User: The target is a bacterial BrnT family toxin: MPLYFFHWTEDIIEHLTLNGVSPDDFETVVMDEASEVTTSRSTGRPVRIGFTDDGRLLLCVFDWIDDQETEIEPRTAYEIHA

The starting antibody Fv, numbered sequentially along each chain, is: VH: QVQLQESGPGLVKPSETLSLTCTVSGFSVSDFKLHWVRQAPGKGLEWLGVIKLGGRTVYNTPFTSRLTISVDTSKNQFSLKLSSVTAADTAVYYCARIGNGYFDHWGQGTLVTVSS VL: EIVLTQSPDFQSVTPKEKVTITCRASQSIYSWLHWYQQKPDQSPKLLIKHASTLASGIPSRFSGSGSGTDFTLTINSLEAEDAATYYCQQSRRKPWTFGQGTKLEIK

Folding the sequences together gives this model.
């Protein structure tokens, strides 16, 4: 059930993997309607904050590729702690 | 100390609904999600699906119309229902706790046989 | 859907020998590949996570390697207790999938 189309690049996947975040984790958080919607203070990029299947709280950053906001280019993600 | 225990009827008639419960100790179902996996006799492992925080589910494609996974946080339990079963649904059913992409704890499994 | 293909399906092995099992993914799963051991009438047991990290309590004779599409599970000095069926599993993308299994038996 894709609400979004994710355009993954190898360097971004490797970057997220070093942070312990899989593409599945990223997509899970971004597609979850319960995730918090906000923007990055430093870049203005869209941000989603939500939980992975194993209970980690992630901050996920991406760009919209299209004006209809259906296509996503992931940028970074990492676990945050309250 | 983490323990997962599947329970439910061992025999289900064709066209009826298979219903299983996974009872959990050593952690809260609020903190970790359980996945369901099954294994037909003499066959390999097949991922069924998961329920996320907020009640959203992800099911493997062949099961999207027949599978319901739910959670009861007050009883620390996960449940699975598979409707309209056939002999092809005969399997050992496992609940399993996920780590970062992997299953680090498994229940002992329960065999469900679909037979007239 | 990402298909994982293991090789061989079956292998009869002698104790103390080195055993290699392969898992090939139909598309890159980077390092999001995990290995399990399942003995008859038992639940699967995690051996290797993230391609090469040994799970807690697993003997050092087990190791994993690979990335992208080609992965290997190695048992460097086989013991009789290692007779089991071995599965790979990917978590790059749902639906999560398993390989078809590799059964090891002792000669």
């Amino acid at each position: 059930m894709p609400l979004y189309f994710f355009h993954w690049t190898e360097d971004i996947i490797e970057h997220l993997t070093l942070n312990g975040v899989s593409p599945d984790d990223f997509e899970t958080v971004v597609m979850d309607e319960a995730s918090e919607v906000t923007t990055s203070r430093s870049t203005g990029r869209p941000v989603r904050i939500g939980f992975t299947d194993d209970g980690r709280l992630l901050l996920c950053v991406f760009d919209w590729i299209d004006d209809q906001e259906t296509e996503i280019e992931p940028r970074t993600a990492y676990e945050i702690h309250a | 100390q983490v323990q997962l225990q599947e329970s439910g009827p061992g025999l289900v008639k064709p066209s009826e609904t298979l219903s299983l419960t996974c009872t959990v100790s050593g952690f809260s179902v609020s903190d970790f999600k359980l996945h369901w996996v099954r294994q037909a006799p003499g066959k390999g492992l097949e991922w069924l699906g998961v329920i996320k925080l907020g009640g959203r589910t992800v099911y493997n494609t062949p099961f999207t119309s027949r599978l319901t996974i739910s959670v009861d946080t007050s009883k620390n339990q996960f449940s699975l229902k598979l409707s309209s079963v056939t002999a092809a649904d005969t399997a050992v059913y496992y609940c399993a706790r996920i780590g970062n992409g992997y299953f680090d704890h498994w229940g002992q499994g329960t065999l469900v046989t679909v037979s007239s | 859907e990402i298909v994982l293909t293991q090789s061989p399906d079956f292998q009869s092995v002698t104790p103390k020998e080195k055993v290699t099992i392969t898992c090939r993914a139909s598309q890159s799963i980077y390092s999001w590949l995990h290995w399990y051991q399942q003995k008859p009438d038992q639940s699967p047991k995690l051996l290797i996570k993230h391609a090469s990290t040994l799970a807690s309590g697993i003997p050092s004779r087990f190791s994993g390697s690979g990335s992208g599409t080609d992965f290997t599970l190695t048992i460097n000095s086989l013991e009789a207790e290692d007779a089991a069926t071995y599965y790979c599993q990917q978590s790059r993308r749902k639906p999560w999938t398993f390989g078809q299994g590799t059964k090891l038996e002792i000669k």

All structures and binding effects here are computed predictions, not laboratory measurements.

Does binding survive light Tyr30Leu intact?

Model: No, it is predicted to weaken sharply. In CDR-L1, Tyr30 rests against target Glu10 and Ile13, on a helix. With leucine the antibody has no reliably modelled position, so a flat ring may matter here.

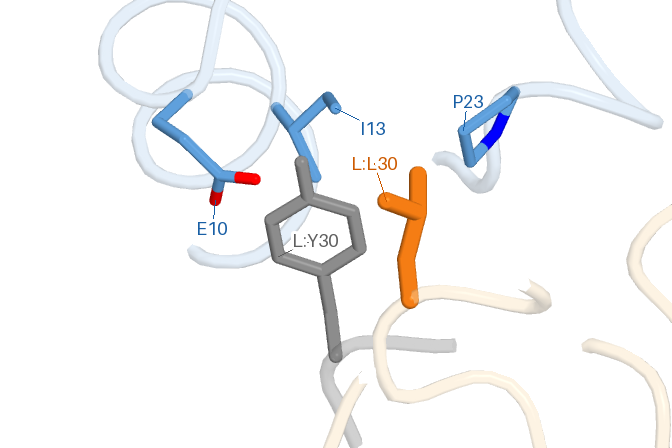
Light Tyr30Leu, with the old side chain gray, the new one orange, and target Glu10, Ile13 and Pro23 blue. Dashes in these pictures mark polar contacts in a single prediction; some don't hold up in repeat predictions, and the text doesn't count them.

User: Would the antibody bind better or worse after light Tyr30His?

Model: Better, by prediction. Histidine keeps tyrosine's packing, reaches target Glu14 and hydrogen-bonds to Glu10, while light Trp96 gains contact with target Asp24. A compact polar ring seems to suit this acidic helix. This variant becomes the baseline.

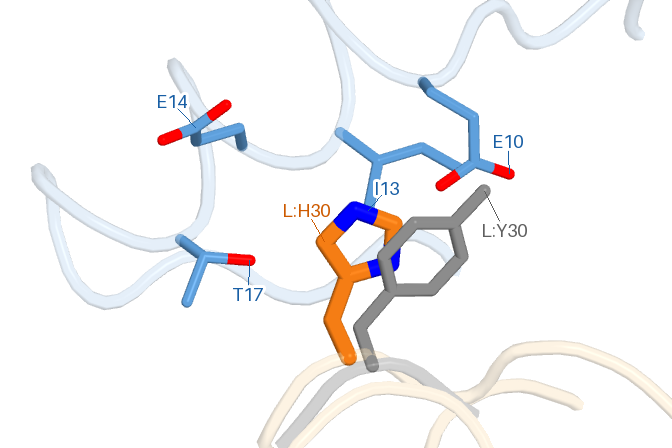
Light Tyr30His beside target Glu10, Ile13, Glu14 and Thr17.

User: Should light Trp32Gln be considered a gain-of-binding variant?

Model: No, it loses much of its predicted binding. Trp32, also in CDR-L1, hydrogen-bonds to target Thr17 and covers Thr17, Gly20, Val21 and Ser22. Glutamine yields no trustworthy complex, probably because it cannot replace that broad surface.

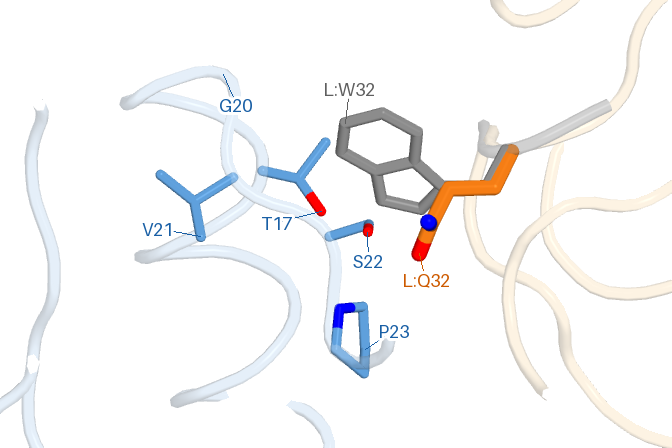
Light Trp32Gln overlaid on the earlier design's pose, with target Thr17 and Gly20 through Pro23.

User: Does binding survive light His30Arg intact?

Model: No, computed binding falls steeply. Histidine's fit against target Glu10, Ile13 and Glu14 gives way to an uncertain arrangement. Positive charge near glutamates is apparently not enough without a suitable shape.

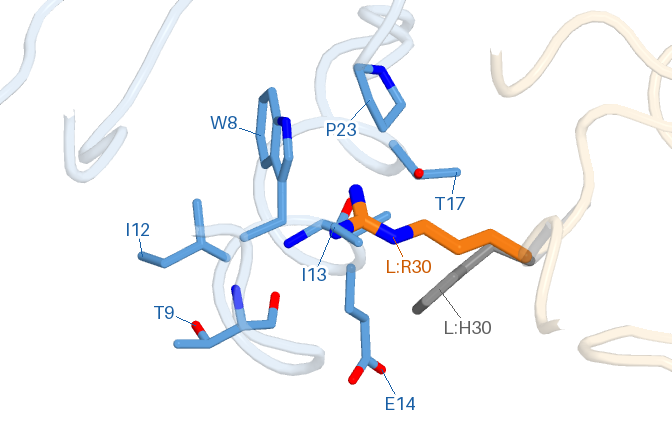
Light His30Arg overlaid on the earlier design's pose, near target Trp8, Ile13, Glu14 and Thr17.

User: Would binding be better or worse after light Ser28Lys?

Model: Neither, it is expected to be similar. Both side chains only graze target Glu10, suggesting that this CDR-L1 position is peripheral. Serine stays.

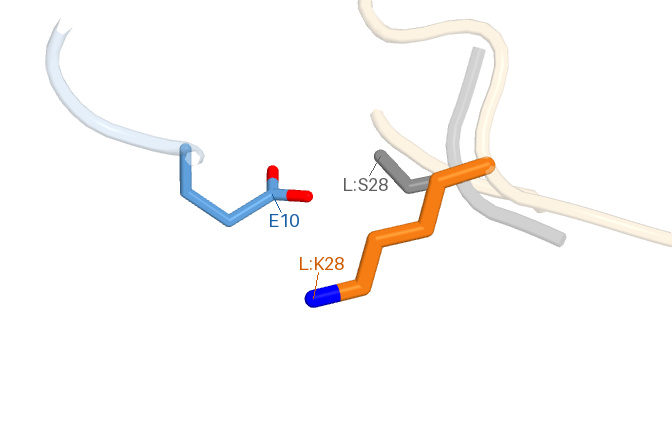
Light Ser28Lys beside target Glu10.

User: Should light Arg93Tyr count as a gain of binding?

Model: No, a large loss is predicted. Arg93, in CDR-L3, forms a salt bridge with target Glu27. The tyrosine variant cannot be placed with confidence, so the contacts leave the cause open.

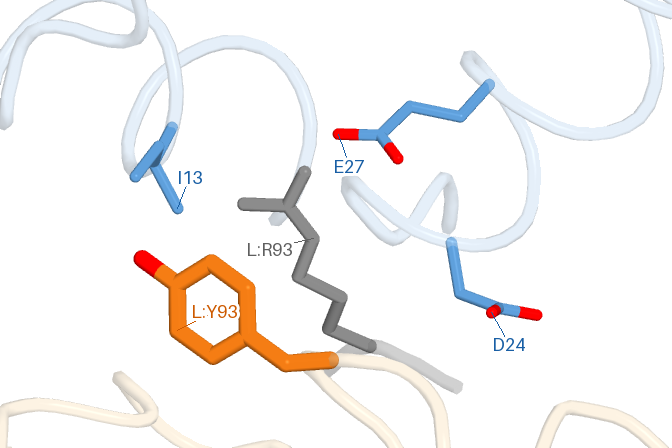
Light Arg93Tyr overlaid on the earlier design's pose, with target Ile13, Asp24 and Glu27.

User: Does binding survive heavy Asn100Tyr intact?

Model: No, modelled binding weakens greatly. From CDR-H3, Asn100 hydrogen-bonds to target Arg56 and the Gly20 backbone, while its own backbone bonds to target Asp54. Tyrosine gives no dependable structure and may be too bulky for this polar network.

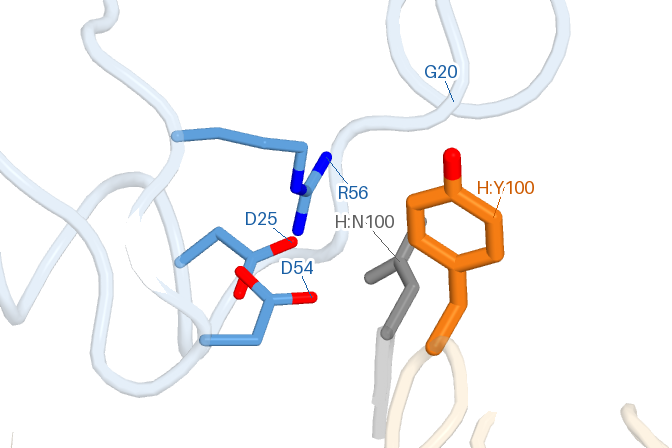
Heavy Asn100Tyr among target Gly20, Asp25, Asp54 and Arg56.

User: Would the antibody bind better or worse after light Arg92Phe?

Model: Much better, according to the prediction. This CDR-L3 position keeps its packing against target Pro23 and its backbone hydrogen bond with Asp24, and now reaches Ile13 too. The ring plausibly covers this hydrophobic patch better than arginine does. Elsewhere, heavy Leu53 meets target Phe51, and light Trp96 hydrogen-bonds to target Asp24. The change joins the baseline.

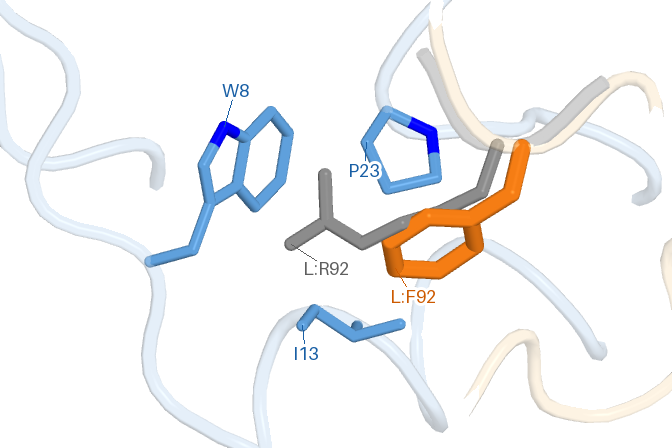
Light Arg92Phe with target Trp8, Ile13 and Pro23.

User: Is light Ser31Arg a gain-of-binding variant?

Model: No, the predicted effect is neutral. In CDR-L1, serine just brushes target Thr17, whereas arginine forms a salt bridge with Glu14. Light Trp96 stops packing against target Asp24, however, and surface salt bridges often add little. The baseline keeps serine.

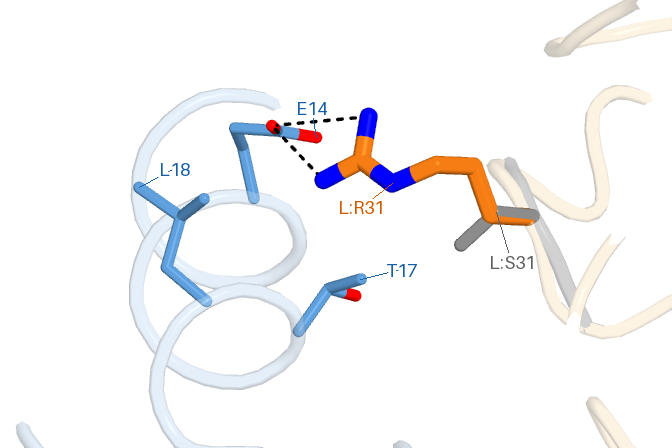
Light Ser31Arg near target Glu14, Thr17 and Leu18.

User: Does binding survive light Phe92Asp intact?

Model: No, it is predicted to drop sharply. Aspartate retains the target Pro23 contact and the Asp24 backbone bond but loses Ile13. Light His30 and Trp96 also lose packing against target Glu14 and Asp24, respectively. A short acid seems poorly suited to a hydrophobic patch with acidic neighbors.

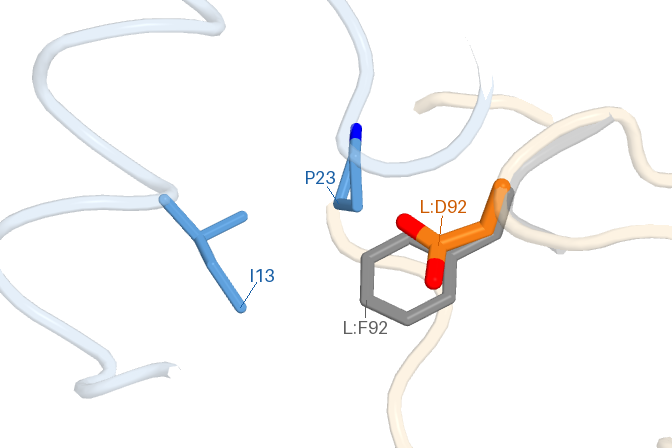
Light Phe92Asp beside target Ile13 and Pro23.

User: Would binding be better or worse after heavy Asn100Ser?

Model: Worse, as modelled. Serine still hydrogen-bonds to target Arg56, but loses the packing there and the bonds to Gly20 and Asp54. Heavy Leu53 also leaves target Phe51. Serine is probably too short to span the site.

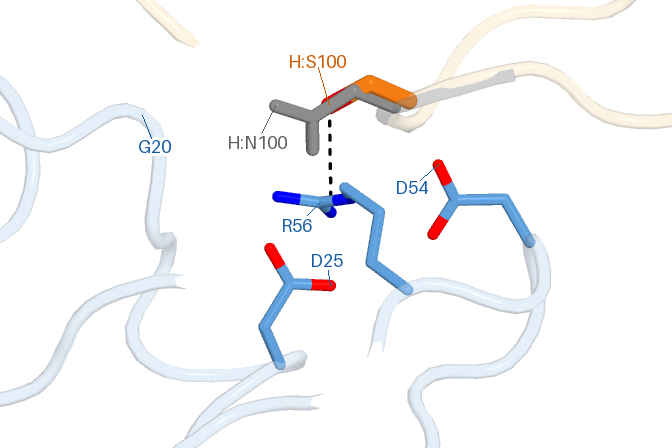
Heavy Asn100Ser with target Gly20, Asp25, Asp54 and Arg56.

User: Should heavy Ile98Arg be considered a gain-of-binding variant?

Model: No, the computed loss is large. Ile98, in CDR-H3, lies against target Asp53 and Asp54. Arginine makes salt bridges with target Asp25 and Asp54, but approaches the like-charged target Arg56. Light Lys94 and Trp96 lose hydrogen bonds to target Thr28 and Asp24, respectively, and heavy Leu53 loses target Phe51. Repulsion and disrupted contacts likely outweigh the new bridges.

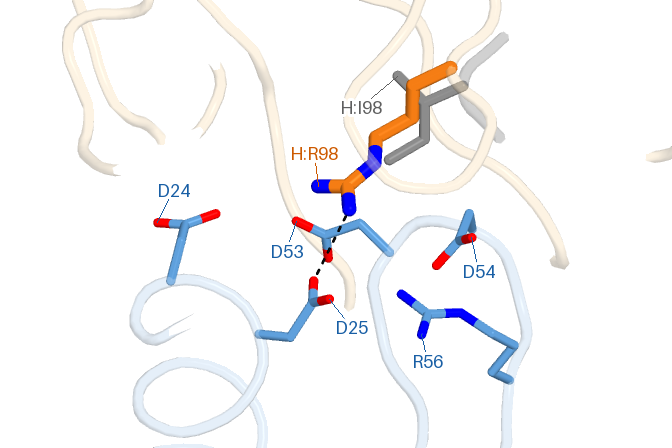
Heavy Ile98Arg among target Asp24, Asp25, Asp53, Asp54 and Arg56.

User: Does binding survive heavy Asn100His intact?

Model: No, it is expected to weaken greatly. Histidine keeps the hydrogen bonds to target Gly20 and Arg56 and packs against both, but the backbone bond to target Asp54 disappears. That alone hardly explains so large a drop.

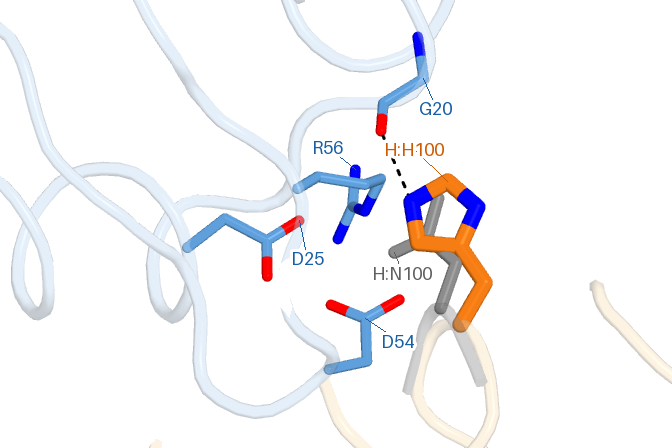
Heavy Asn100His near target Gly20, Asp25, Asp54 and Arg56.

User: Would the antibody bind better or worse after light Trp32Thr?

Model: Far worse, by prediction. Where tryptophan spans target Thr17 and the Gly20 to Ser22 loop, threonine scarcely reaches Ser22. Other contacts go too, including heavy Asn100's bond to target Gly20, so the large ring may also support neighboring interactions.

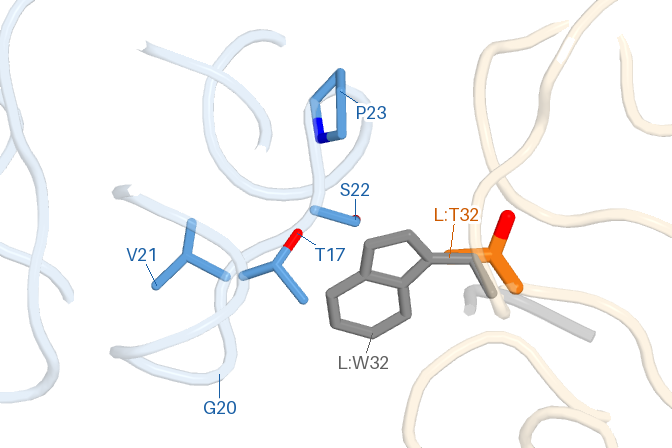
Light Trp32Thr with target Thr17 and Gly20 through Pro23.

User: Should light Arg93His count as a gain of binding?

Model: No, predicted binding is about the same. Histidine gives up the salt bridge with target Glu27 and only skims Trp8, Pro23, Asp24 and Glu27. Light Lys94 and Trp96 also lose packing against target Asp24. The bridge appears dispensable in this baseline, though the change is not adopted.

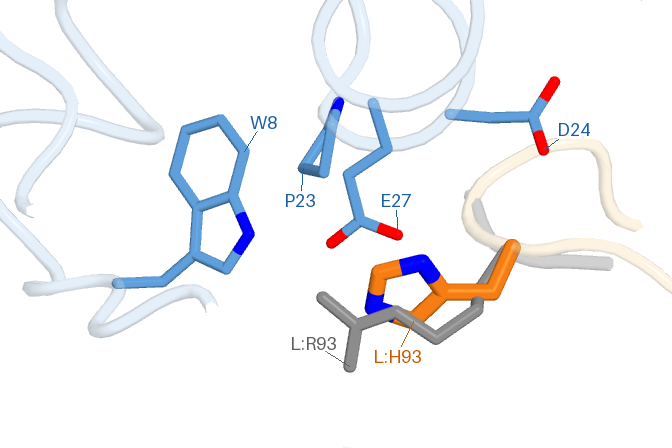
Light Arg93His beside target Trp8, Pro23, Asp24 and Glu27.

User: Does binding survive light Arg93Phe intact?

Model: Yes, and it is predicted to improve. Phenylalanine trades the salt bridge for packing against target Trp8, Pro23 and Glu27, which apparently also outweighs light Trp96's lost packing against target Asp24. Tyrosine's poor result could reflect its hydroxyl or the light Arg92 beside it in that variant, and these comparisons cannot separate the two. Phe93 enters the baseline.

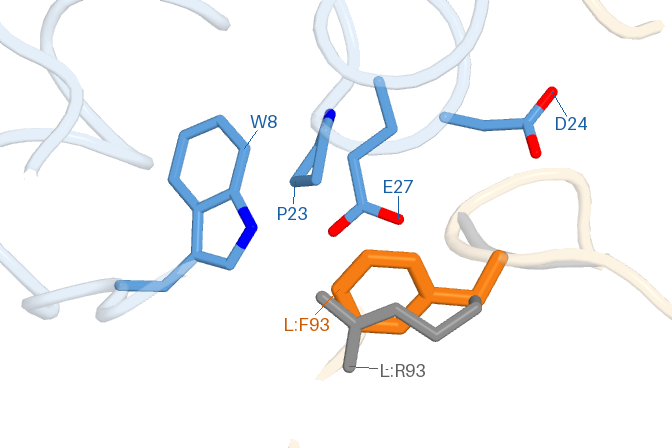
Light Arg93Phe beside target Trp8, Pro23, Asp24 and Glu27.

User: Would binding be better or worse after heavy Arg56Phe?

Model: Neither, computed binding is similar. Both residues lean on target Met1 from CDR-H2, with no evident preference between them. Arginine stays.

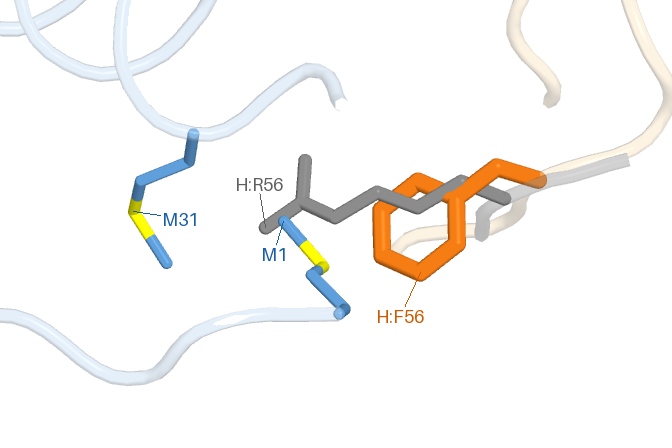
Heavy Arg56Phe near target Met1 and Met31.

User: Which design is best overall, and what does this target want?

Model: The best carries light Tyr30His/Arg92Phe/Arg93Phe, with a confidently modelled interface and far better predicted binding than the start: VH: QVQLQESGPGLVKPSETLSLTCTVSGFSVSDFKLHWVRQAPGKGLEWLGVIKLGGRTVYNTPFTSRLTISVDTSKNQFSLKLSSVTAADTAVYYCARIGNGYFDHWGQGTLVTVSS VL: EIVLTQSPDFQSVTPKEKVTITCRASQSIHSWLHWYQQKPDQSPKLLIKHASTLASGIPSRFSGSGSGTDFTLTINSLEAEDAATYYCQQSFFKPWTFGQGTKLEIK

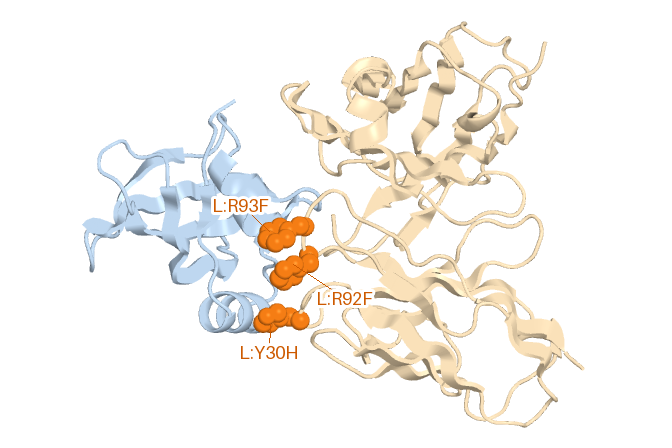
The final complex, with the target pale blue, the antibody pale orange and the changed side chains as orange spheres.

On the light chain, the predictions favor histidine at 30 against the acidic helix, tryptophan at 32 across the adjoining loop, and phenylalanines at 92 and 93 over target Trp8, Ile13 and Pro23. Light Lys94 and Trp96, not varied here, supply polar contacts to target Asp24, and the lysine also pairs with target Asp53. On the heavy chain, the predictions favor uncharged Ile98 and compact, polar Asn100, which links target Gly20, Asp54 and Arg56.

They argue against shrinking light Trp32, placing an acid at light 92, or swapping heavy Asn100 for a ring or a shorter side chain. Although the site is rich in acids, no newly introduced arginine or lysine improves predicted binding. Fitted rings and well-placed hydrogen bonds are favored over extra positive charge.